# Tuning a minibinder against a YolD-like protein

The target is a YolD-like family protein from a Bacillota bacterium.

Target sequence: MRERGMLKWAPYKSLEQQADYLARMEYERNKIPRPRMSEDKAEEINEILSNYKGETIIAKYWHDGYIYTIHGKIKEISSIYKYIKIEEIEIPFAKLTNLDYEN

Starting minibinder: SSELERLVAEFDRRVRRLKKPEVFDFIGAELYYEYAKAKETGKEEDIKIAIKYAKRYLRRVKESENQ

Folding the sequences together gives this model.
């Protein structure tokens, strides 16, 4: 009687902690290194940045093992600090993996 | 590899002499990434990739000098 009640309470907390642990393991397991960019894509990105006239773009970037996508106009291109800014996100050139015009 | 070192040095020299070297900022960053990776790993495939990038980007800089 008492033993069964104690096991029920303890397994609930243990199972929740196991679920959190497994989720963190899956998150870490799914990380990828920064994808290698082709020369053709790098030149295309360079052309977009060098000739930027305020177009809406689709940007992909790598951060801590994952690829993210952001849409918008580039608010800032810093040649000195080597980044672009879209909305409130600063994307270093080294993390940028793709740019395309939205249309 | 001595070919890789020579190509990257040539890229740097030519870009520095341009009126607007900043137009090569992004592909310069990509070349340096591949160069650093090749130096870190020492793997033949990484060195070959870095040389391929260096040759491609050096050609692009030379075309810019002529236009």
């Amino acid at each position: 009687m008492r033993e069964r009640g104690m096991l029920k309470w303890a397994p609930y907390k243990s199972l929740e902690q196991q679920a959190d642990y497994l989720a963190r393991m899956e998150y870490e397991r799914n990380k990828i290194p920064r994808p290698r960019m082709s020369e053709d894509k790098a030149e295309e990105i360079n052309e977009i940045l060098s000739n930027y006239k305020g177009e809406t773009i689709i940007a992909k970037y790598w951060h801590d093992g994952y690829i993210y996508t952001i849409h918008g106009k580039i608010k800032e291109i810093s040649s000195i600090y080597k980044y672009i800014k879209i909305e409130e996100i600063e994307i270093p050139f080294a993390k940028l993996t793709n740019l395309d015009y939205e249309n | 590899s001595s070919e890789l070192e020579r190509l990257v040095a040539e890229f740097d020299r030519r870009v520095r002499r341009l009126k607007k070297p900043e137009v090569f900022d992004f592909i310069g960053a990509e070349l340096y990434y591949e160069y650093a990776k090749a130096k870190e790993t020492g793997k033949e495939e990484d060195i070959k990739i870095a040389i391929k990038y260096a040759k491609r980007y050096l050609r692009r800089v030379k075309e810019s000098e002529n236009q």

All structures and outcomes here are computed predictions, and none has been checked by experiment.

## 1. Lys52→Asn

Lys52, in the binder's third helix, formed a salt bridge with the target's Glu39. Mutating it to asparagine left predicted binding essentially unchanged, and the starting design stayed. Asn52 hardly reached Glu39, but the binder's Arg56 picked up that salt bridge, perhaps compensating.

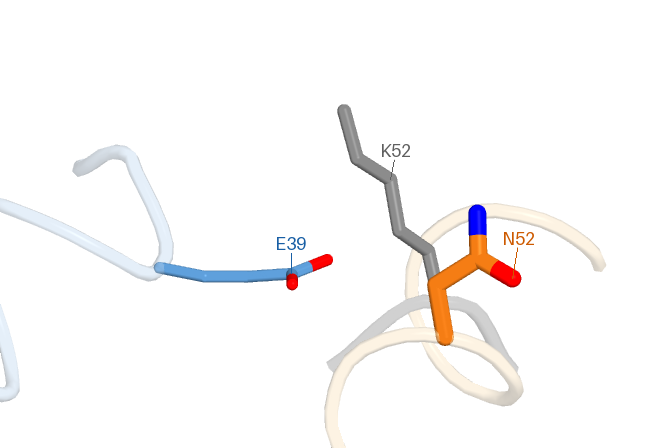
Lys52→Asn beside the target's Glu39, with the old side chain gray, the new one orange and target residues blue. Throughout, dashed lines are the polar contacts of just the one model drawn; the discussion ignores those that don't recur across predictions.

## 2. Ile27→Leu

Ile27, in the binder's second helix, rested against the target's Ala42 and Asn46. The leucine candidate ranked higher and became the best design so far. Leu27 kept both partners and also reached the target's Glu43. Branching farther from the backbone probably suited this helical surface.

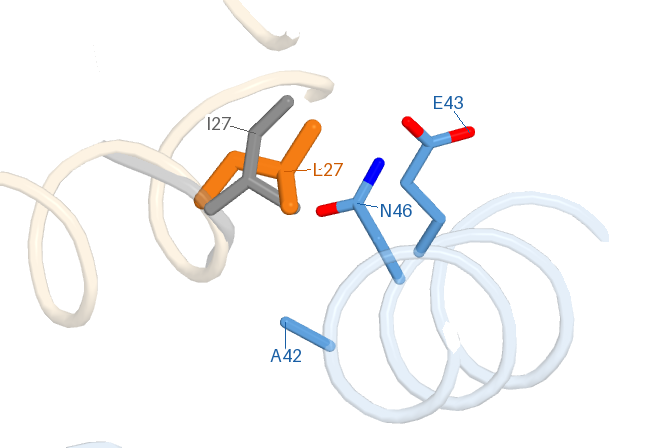
Ile27→Leu with the target's Ala42, Glu43 and Asn46.

## 3. Asp25→Ala and Arg60→Lys

The binder's Asp25 lay against the target's Phe93, while its Arg60 paired with the target's Glu43. This candidate ranked far lower and was dropped. No reliable complex emerged, and the loss could not be assigned to either mutation.

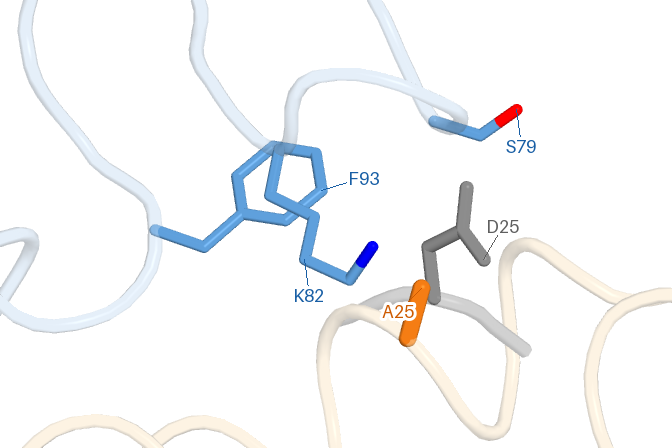
Asp25→Ala near the target's Ser79, Lys82 and Phe93.

## 4. Arg60→Asn

Here the binder's Arg60, salt-bridged to the target's Glu43, changed alone. The candidate was expected to be a much weaker binder. Asn60 still hydrogen-bonded to Glu43, but a short, neutral amide was apparently a poor substitute for a long, charged side chain.

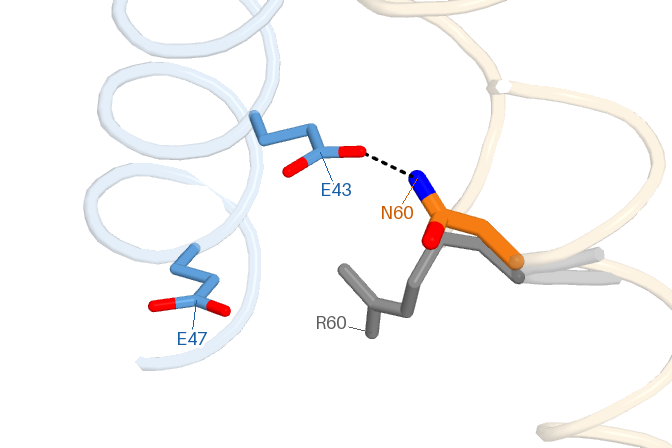
Arg60→Asn facing the target's Glu43 and Glu47.

## 5. Phe26→Trp and Tyr57→Glu

The binder's Phe26 nestled among the target's Met37, Ala42, Ile45, Asn46, Leu49, Phe93 and Leu96, while its Tyr57 only grazed the target's Glu39, Ala42 and Glu43. The pair underperformed badly in silico, with no dependable binding pose. Tryptophan may have overfilled the pocket, or glutamate may have been repelled by its acidic neighbors.

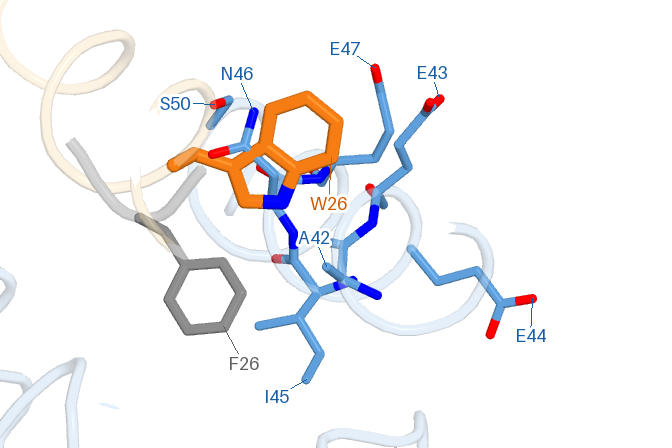
Phe26→Trp, overlaid on the earlier design's pose, near the target's Ala42, Ile45 and Asn46.

## 6. Val23→Asp

Val23, in the binder's second helix, made backbone hydrogen bonds to the target's Asn46 and Ser50. With aspartate, predicted binding was sharply reduced. Asp23 bonded only to Asn46, and the binder's Leu27 slid from the target's Glu43 and Asn46 toward Glu39. A second negative charge near the binder's Asp25 may have unsettled the helix.

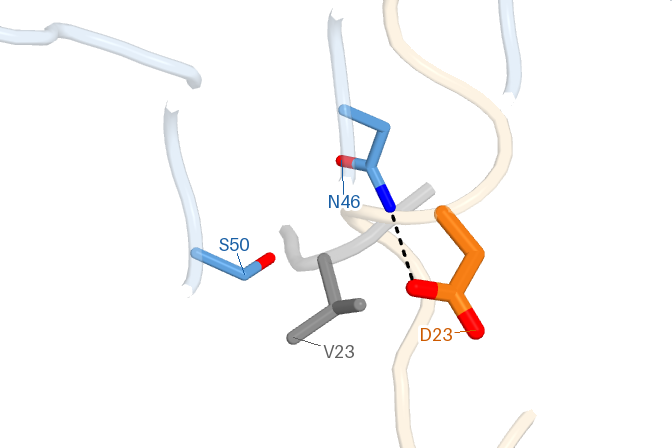
Val23→Asp with the target's Asn46 and Ser50.

## 7. Val23→Asp and Asp25→Ala

This candidate again replaced the binder's Val23, bonded to the target's Asn46 and Ser50, along with its Asp25, which touched the target's Phe93. It outperformed the best design so far in silico, and both mutations were carried forward.

Asp23 kept the backbone bond to Asn46 and leaned on Ser50, while Ala25 met the target's Ser79. Since Val23→Asp alone had fared poorly, alanine made the difference in this context, possibly by removing repulsion between two nearby aspartates.

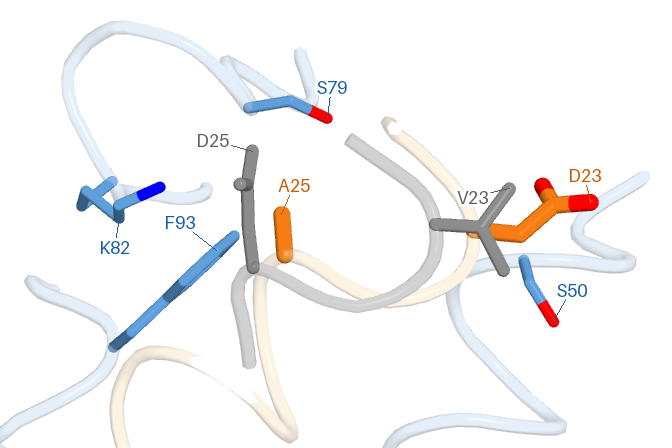
Val23→Asp and Asp25→Ala with the target's Ser50, Ser79, Lys82 and Phe93.

## 8. Leu27→Arg

The binder's Leu27 covered the target's Ala42, Glu43 and Asn46. Arginine was expected to reduce affinity greatly, and no convincing pose was found. Despite the nearby glutamate, the site may have been too confined for so long a charged side chain.

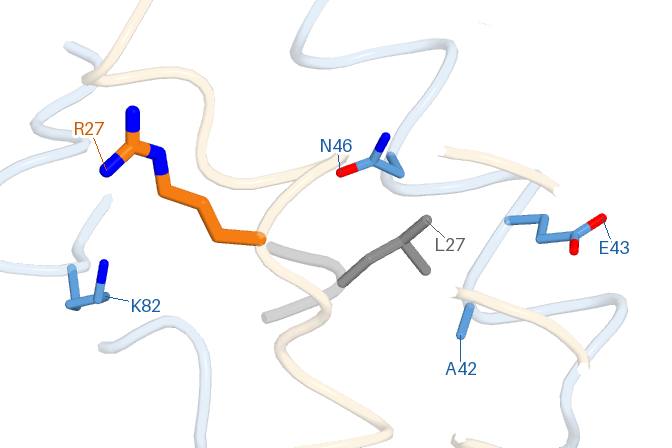
Leu27→Arg, overlaid on the earlier design's pose, near the target's Ala42, Glu43 and Asn46.

## 9. Ala25→Thr and Ile49→Arg

The binder's Ala25 touched the target's Ser79, and its Ile49, in the third helix, lay against the target's Arg36. Together the mutations ranked much lower and gave no trustworthy complex. Arginine facing arginine could have been repulsive, and threonine added branched bulk to a helix, so either might have been responsible.

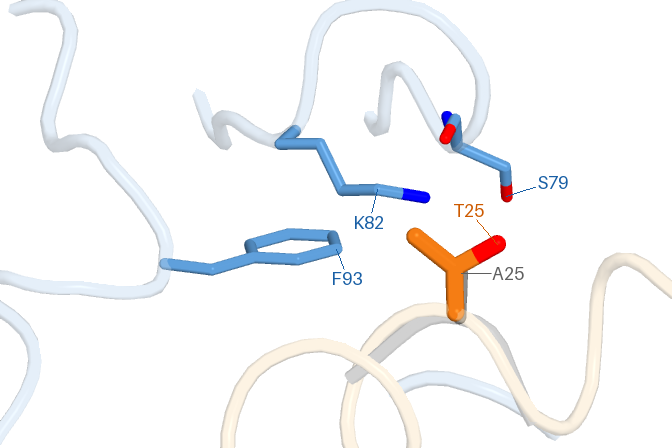
Ala25→Thr, overlaid on the earlier design's pose, near the target's Ser79, Lys82 and Phe93.

## 10. Leu27→Asp and Tyr33→Phe

The binder's Leu27 sat on the target's Ala42, Glu43 and Asn46, and its Tyr33 on the target's Arg34. This candidate was expected to bind far more weakly, and its placement was uncertain. An aspartate beside Glu43 was a plausible cause, though the lost tyrosine hydroxyl could also have mattered.

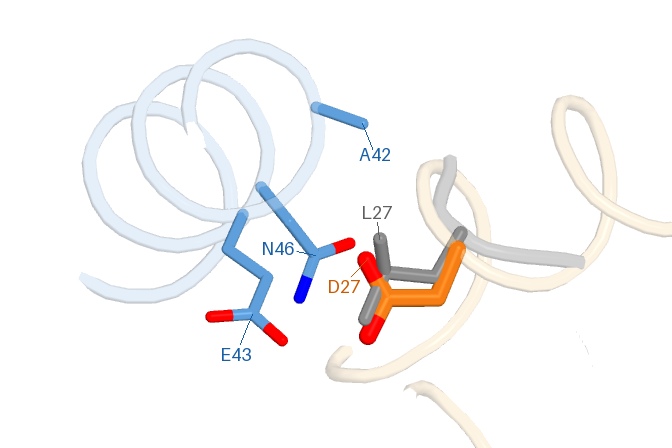
Leu27→Asp, overlaid on the earlier design's pose, near the target's Ala42, Glu43 and Asn46.

## 11. Phe26→Ile

The binder's Phe26 filled the largely hydrophobic pocket lined by the target's Met37, Ile45, Leu49, Phe93 and Leu96. Predicted binding fell steeply with isoleucine, leaving no reliable pose. Hydrophobicity alone seemed insufficient: the pocket probably needed the reach and flat shape of the ring.

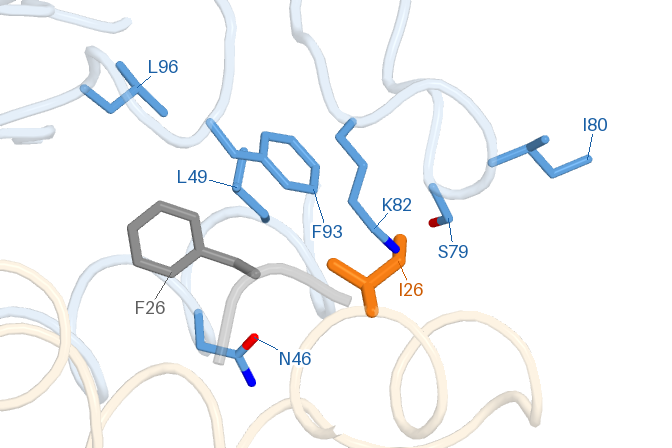
Phe26→Ile, overlaid on the earlier design's pose, near the target's Leu49, Phe93 and Leu96.

## 12. Asp23→Glu and Arg56→Gln

The binder's Asp23 contacted the target's Asn46 and Ser50, while its Arg56 made salt bridges to the target's Asp40 and Glu43. The candidate ranked lower and was not kept. Glu23 added a backbone bond to Ser50, and Gln56 replaced the salt bridges with hydrogen bonds. Losing positive charge opposite an acidic patch was a likely cost, although neither mutation was tried alone.

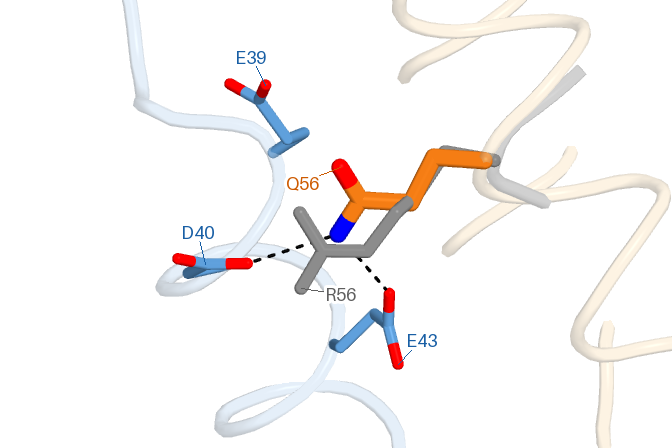
Arg56→Gln with the target's Glu39, Asp40 and Glu43.

## 13. Ala25→Leu

The binder's small Ala25 rested on the target's Ser79. Leucine underperformed by a wide margin in silico. It kept that contact and added the target's Phe93, so the contacts did not explain the drop. The position may simply have favored less bulk.

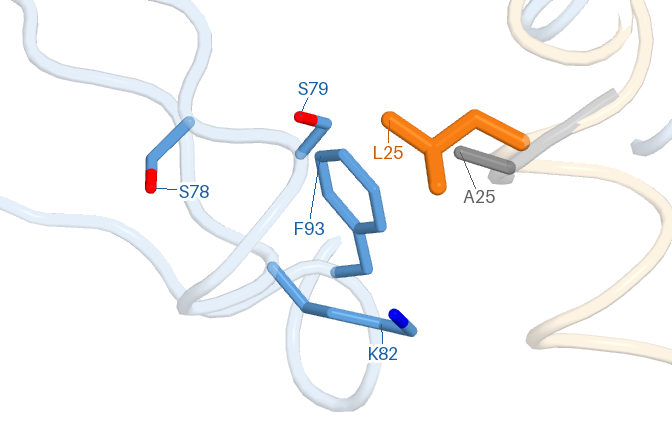
Ala25→Leu among the target's Ser78, Ser79, Lys82 and Phe93.

## 14. Arg60→Tyr

In the best design so far, Arg60 bridged the target's Glu43 and Glu47. The tyrosine candidate was expected to be a much weaker binder. Tyr60 touched both glutamates and hydrogen-bonded to Glu47, but, like asparagine, it lacked the charge that this site seemed to reward.

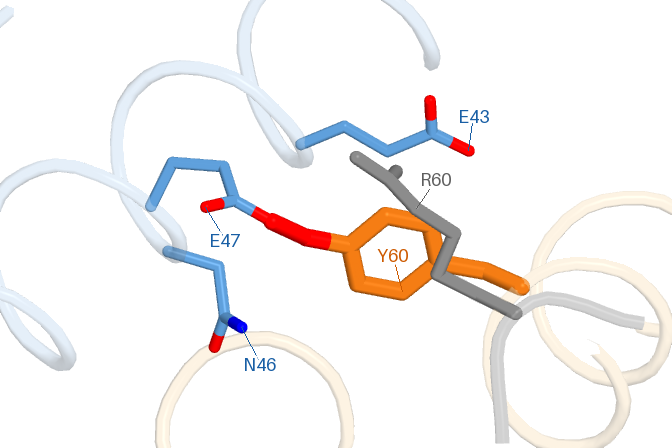
Arg60→Tyr with the target's Glu43, Asn46 and Glu47.

## 15. Tyr33→Trp and Arg60→Glu

The binder's Tyr33 leaned on the target's Arg34, and its Arg60 paired with the target's Glu43 and Glu47. Predicted binding was greatly reduced, with no credible pose. Placing an acid against two glutamates was probably harmful, but the larger ring's share remained unknown.

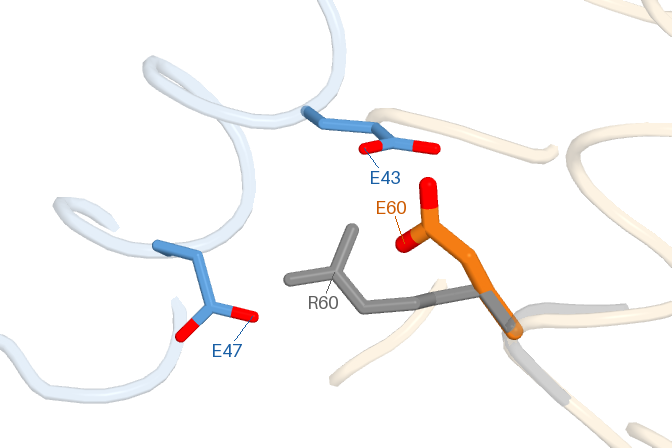
Arg60→Glu, overlaid on the earlier design's pose, facing the target's Glu43 and Glu47.

## 16. Glu22→Leu and Glu30→Ala

In the binder's second helix, Glu22 brushed the target's Ser79, while Glu30 paired with the target's Arg34 and lay against Met37. The candidate ranked about level and was not adopted. Leu22 settled onto Ser79, whereas Ala30 lost both partners and only skimmed the target's Ala42. Either the salt bridge mattered little or gains elsewhere offset it.

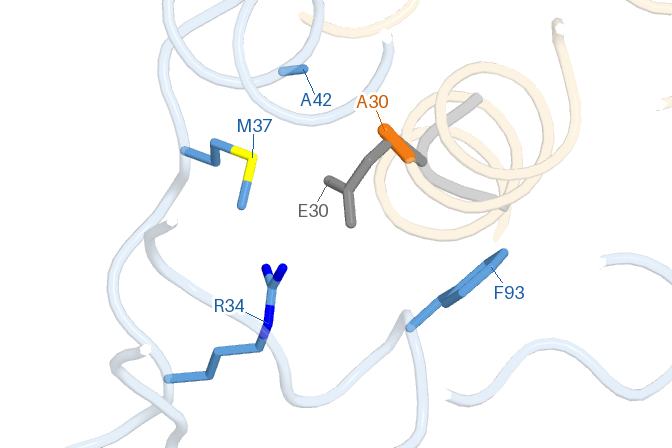
Glu30→Ala near the target's Arg34, Met37, Ala42 and Phe93.

## 17. Glu34→Gln

The binder's Glu34 formed a salt bridge with Arg36 in a target loop. Glutamine was expected to reduce affinity severely, and the complex could not be modelled with confidence. Because the two side chains are so alike in shape, the missing charge was the likely reason.

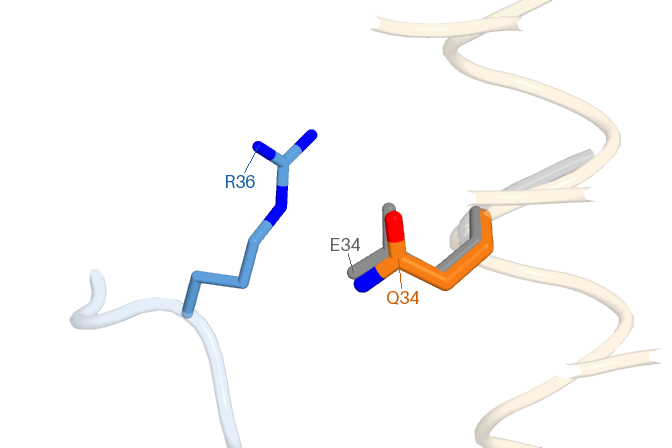
Glu34→Gln, overlaid on the earlier design's pose, beside the target's Arg36.

## 18. Leu27→His

The binder's Leu27 packed against the target's Ala42, Glu43 and Asn46. With histidine, predicted binding was about unchanged, so leucine stayed. His27 kept all three partners and hydrogen-bonded to Glu43 and Asn46, though the binder's Glu30 lost its contacts. The site apparently tolerated a polar side chain of roughly leucine's size.

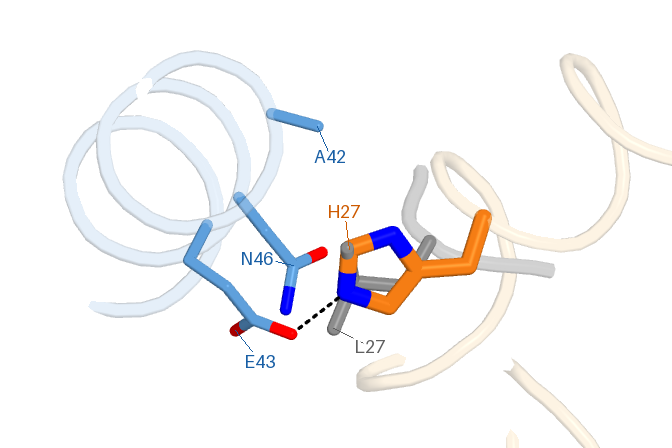
Leu27→His with the target's Ala42, Glu43 and Asn46.

## 19. Tyr53→Lys

Tyr53, in the binder's third helix, hydrogen-bonded to the backbone of the target's Met37 and lay against Glu39. Lysine was expected to enhance affinity and was kept. Lys53 preserved both contacts, and the binder's Phe26 regained a backbone bond to the target's Asn46. Extra positive charge near the acidic helix may have helped, although no new salt bridge appeared.

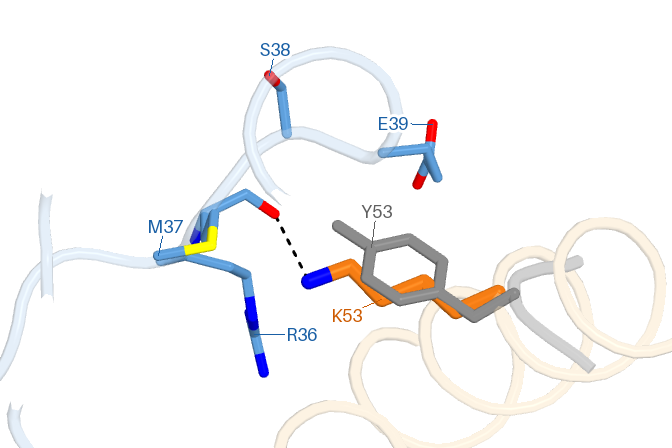
Tyr53→Lys with the target's Arg36, Met37, Ser38 and Glu39.

## The final design

The best design overall was candidate 19, carrying Val23→Asp, Asp25→Ala, Ile27→Leu and Tyr53→Lys. It ranked far higher than the start and had a confidently predicted interface.

Final sequence: SSELERLVAEFDRRVRRLKKPEDFAFLGAELYYEYAKAKETGKEEDIKIAIKKAKRYLRRVKESENQ

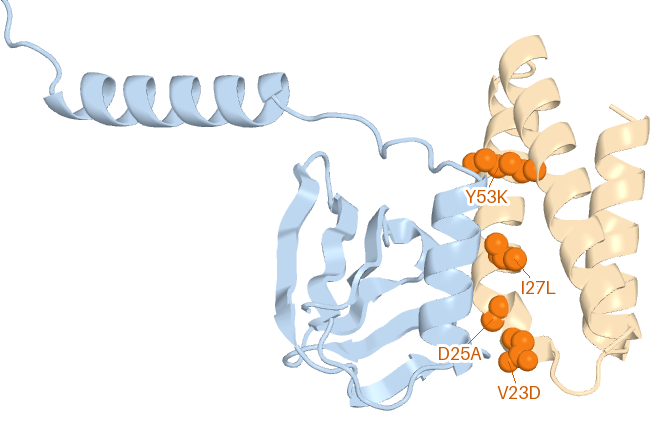
The final complex, with the target pale blue, the binder pale orange and side chains that differ from the start as orange spheres.

## What this target wants

The predictions favored phenylalanine at binder position 26, filling the target's hydrophobic pocket, beside a medium-sized residue at 27 such as leucine or histidine. They preferred a small alanine at 25, and aspartate at 23 did well only alongside it.

Charge appeared to carry much of the remaining interface. The predictions favored the binder's Glu34 opposite the target's Arg36, and its Lys53, Arg56 and Arg60 along the target's acidic stretch of Glu39, Asp40, Glu43 and Glu47. The evidence for Arg56 came only from a paired mutation, and the salt bridge from the binder's Lys52 looked dispensable.

On the binder, the predictions argued against trading the ring at 26 for an aliphatic side chain, adding bulk at 25, putting arginine at 27, or neutralizing Glu34 or Arg60.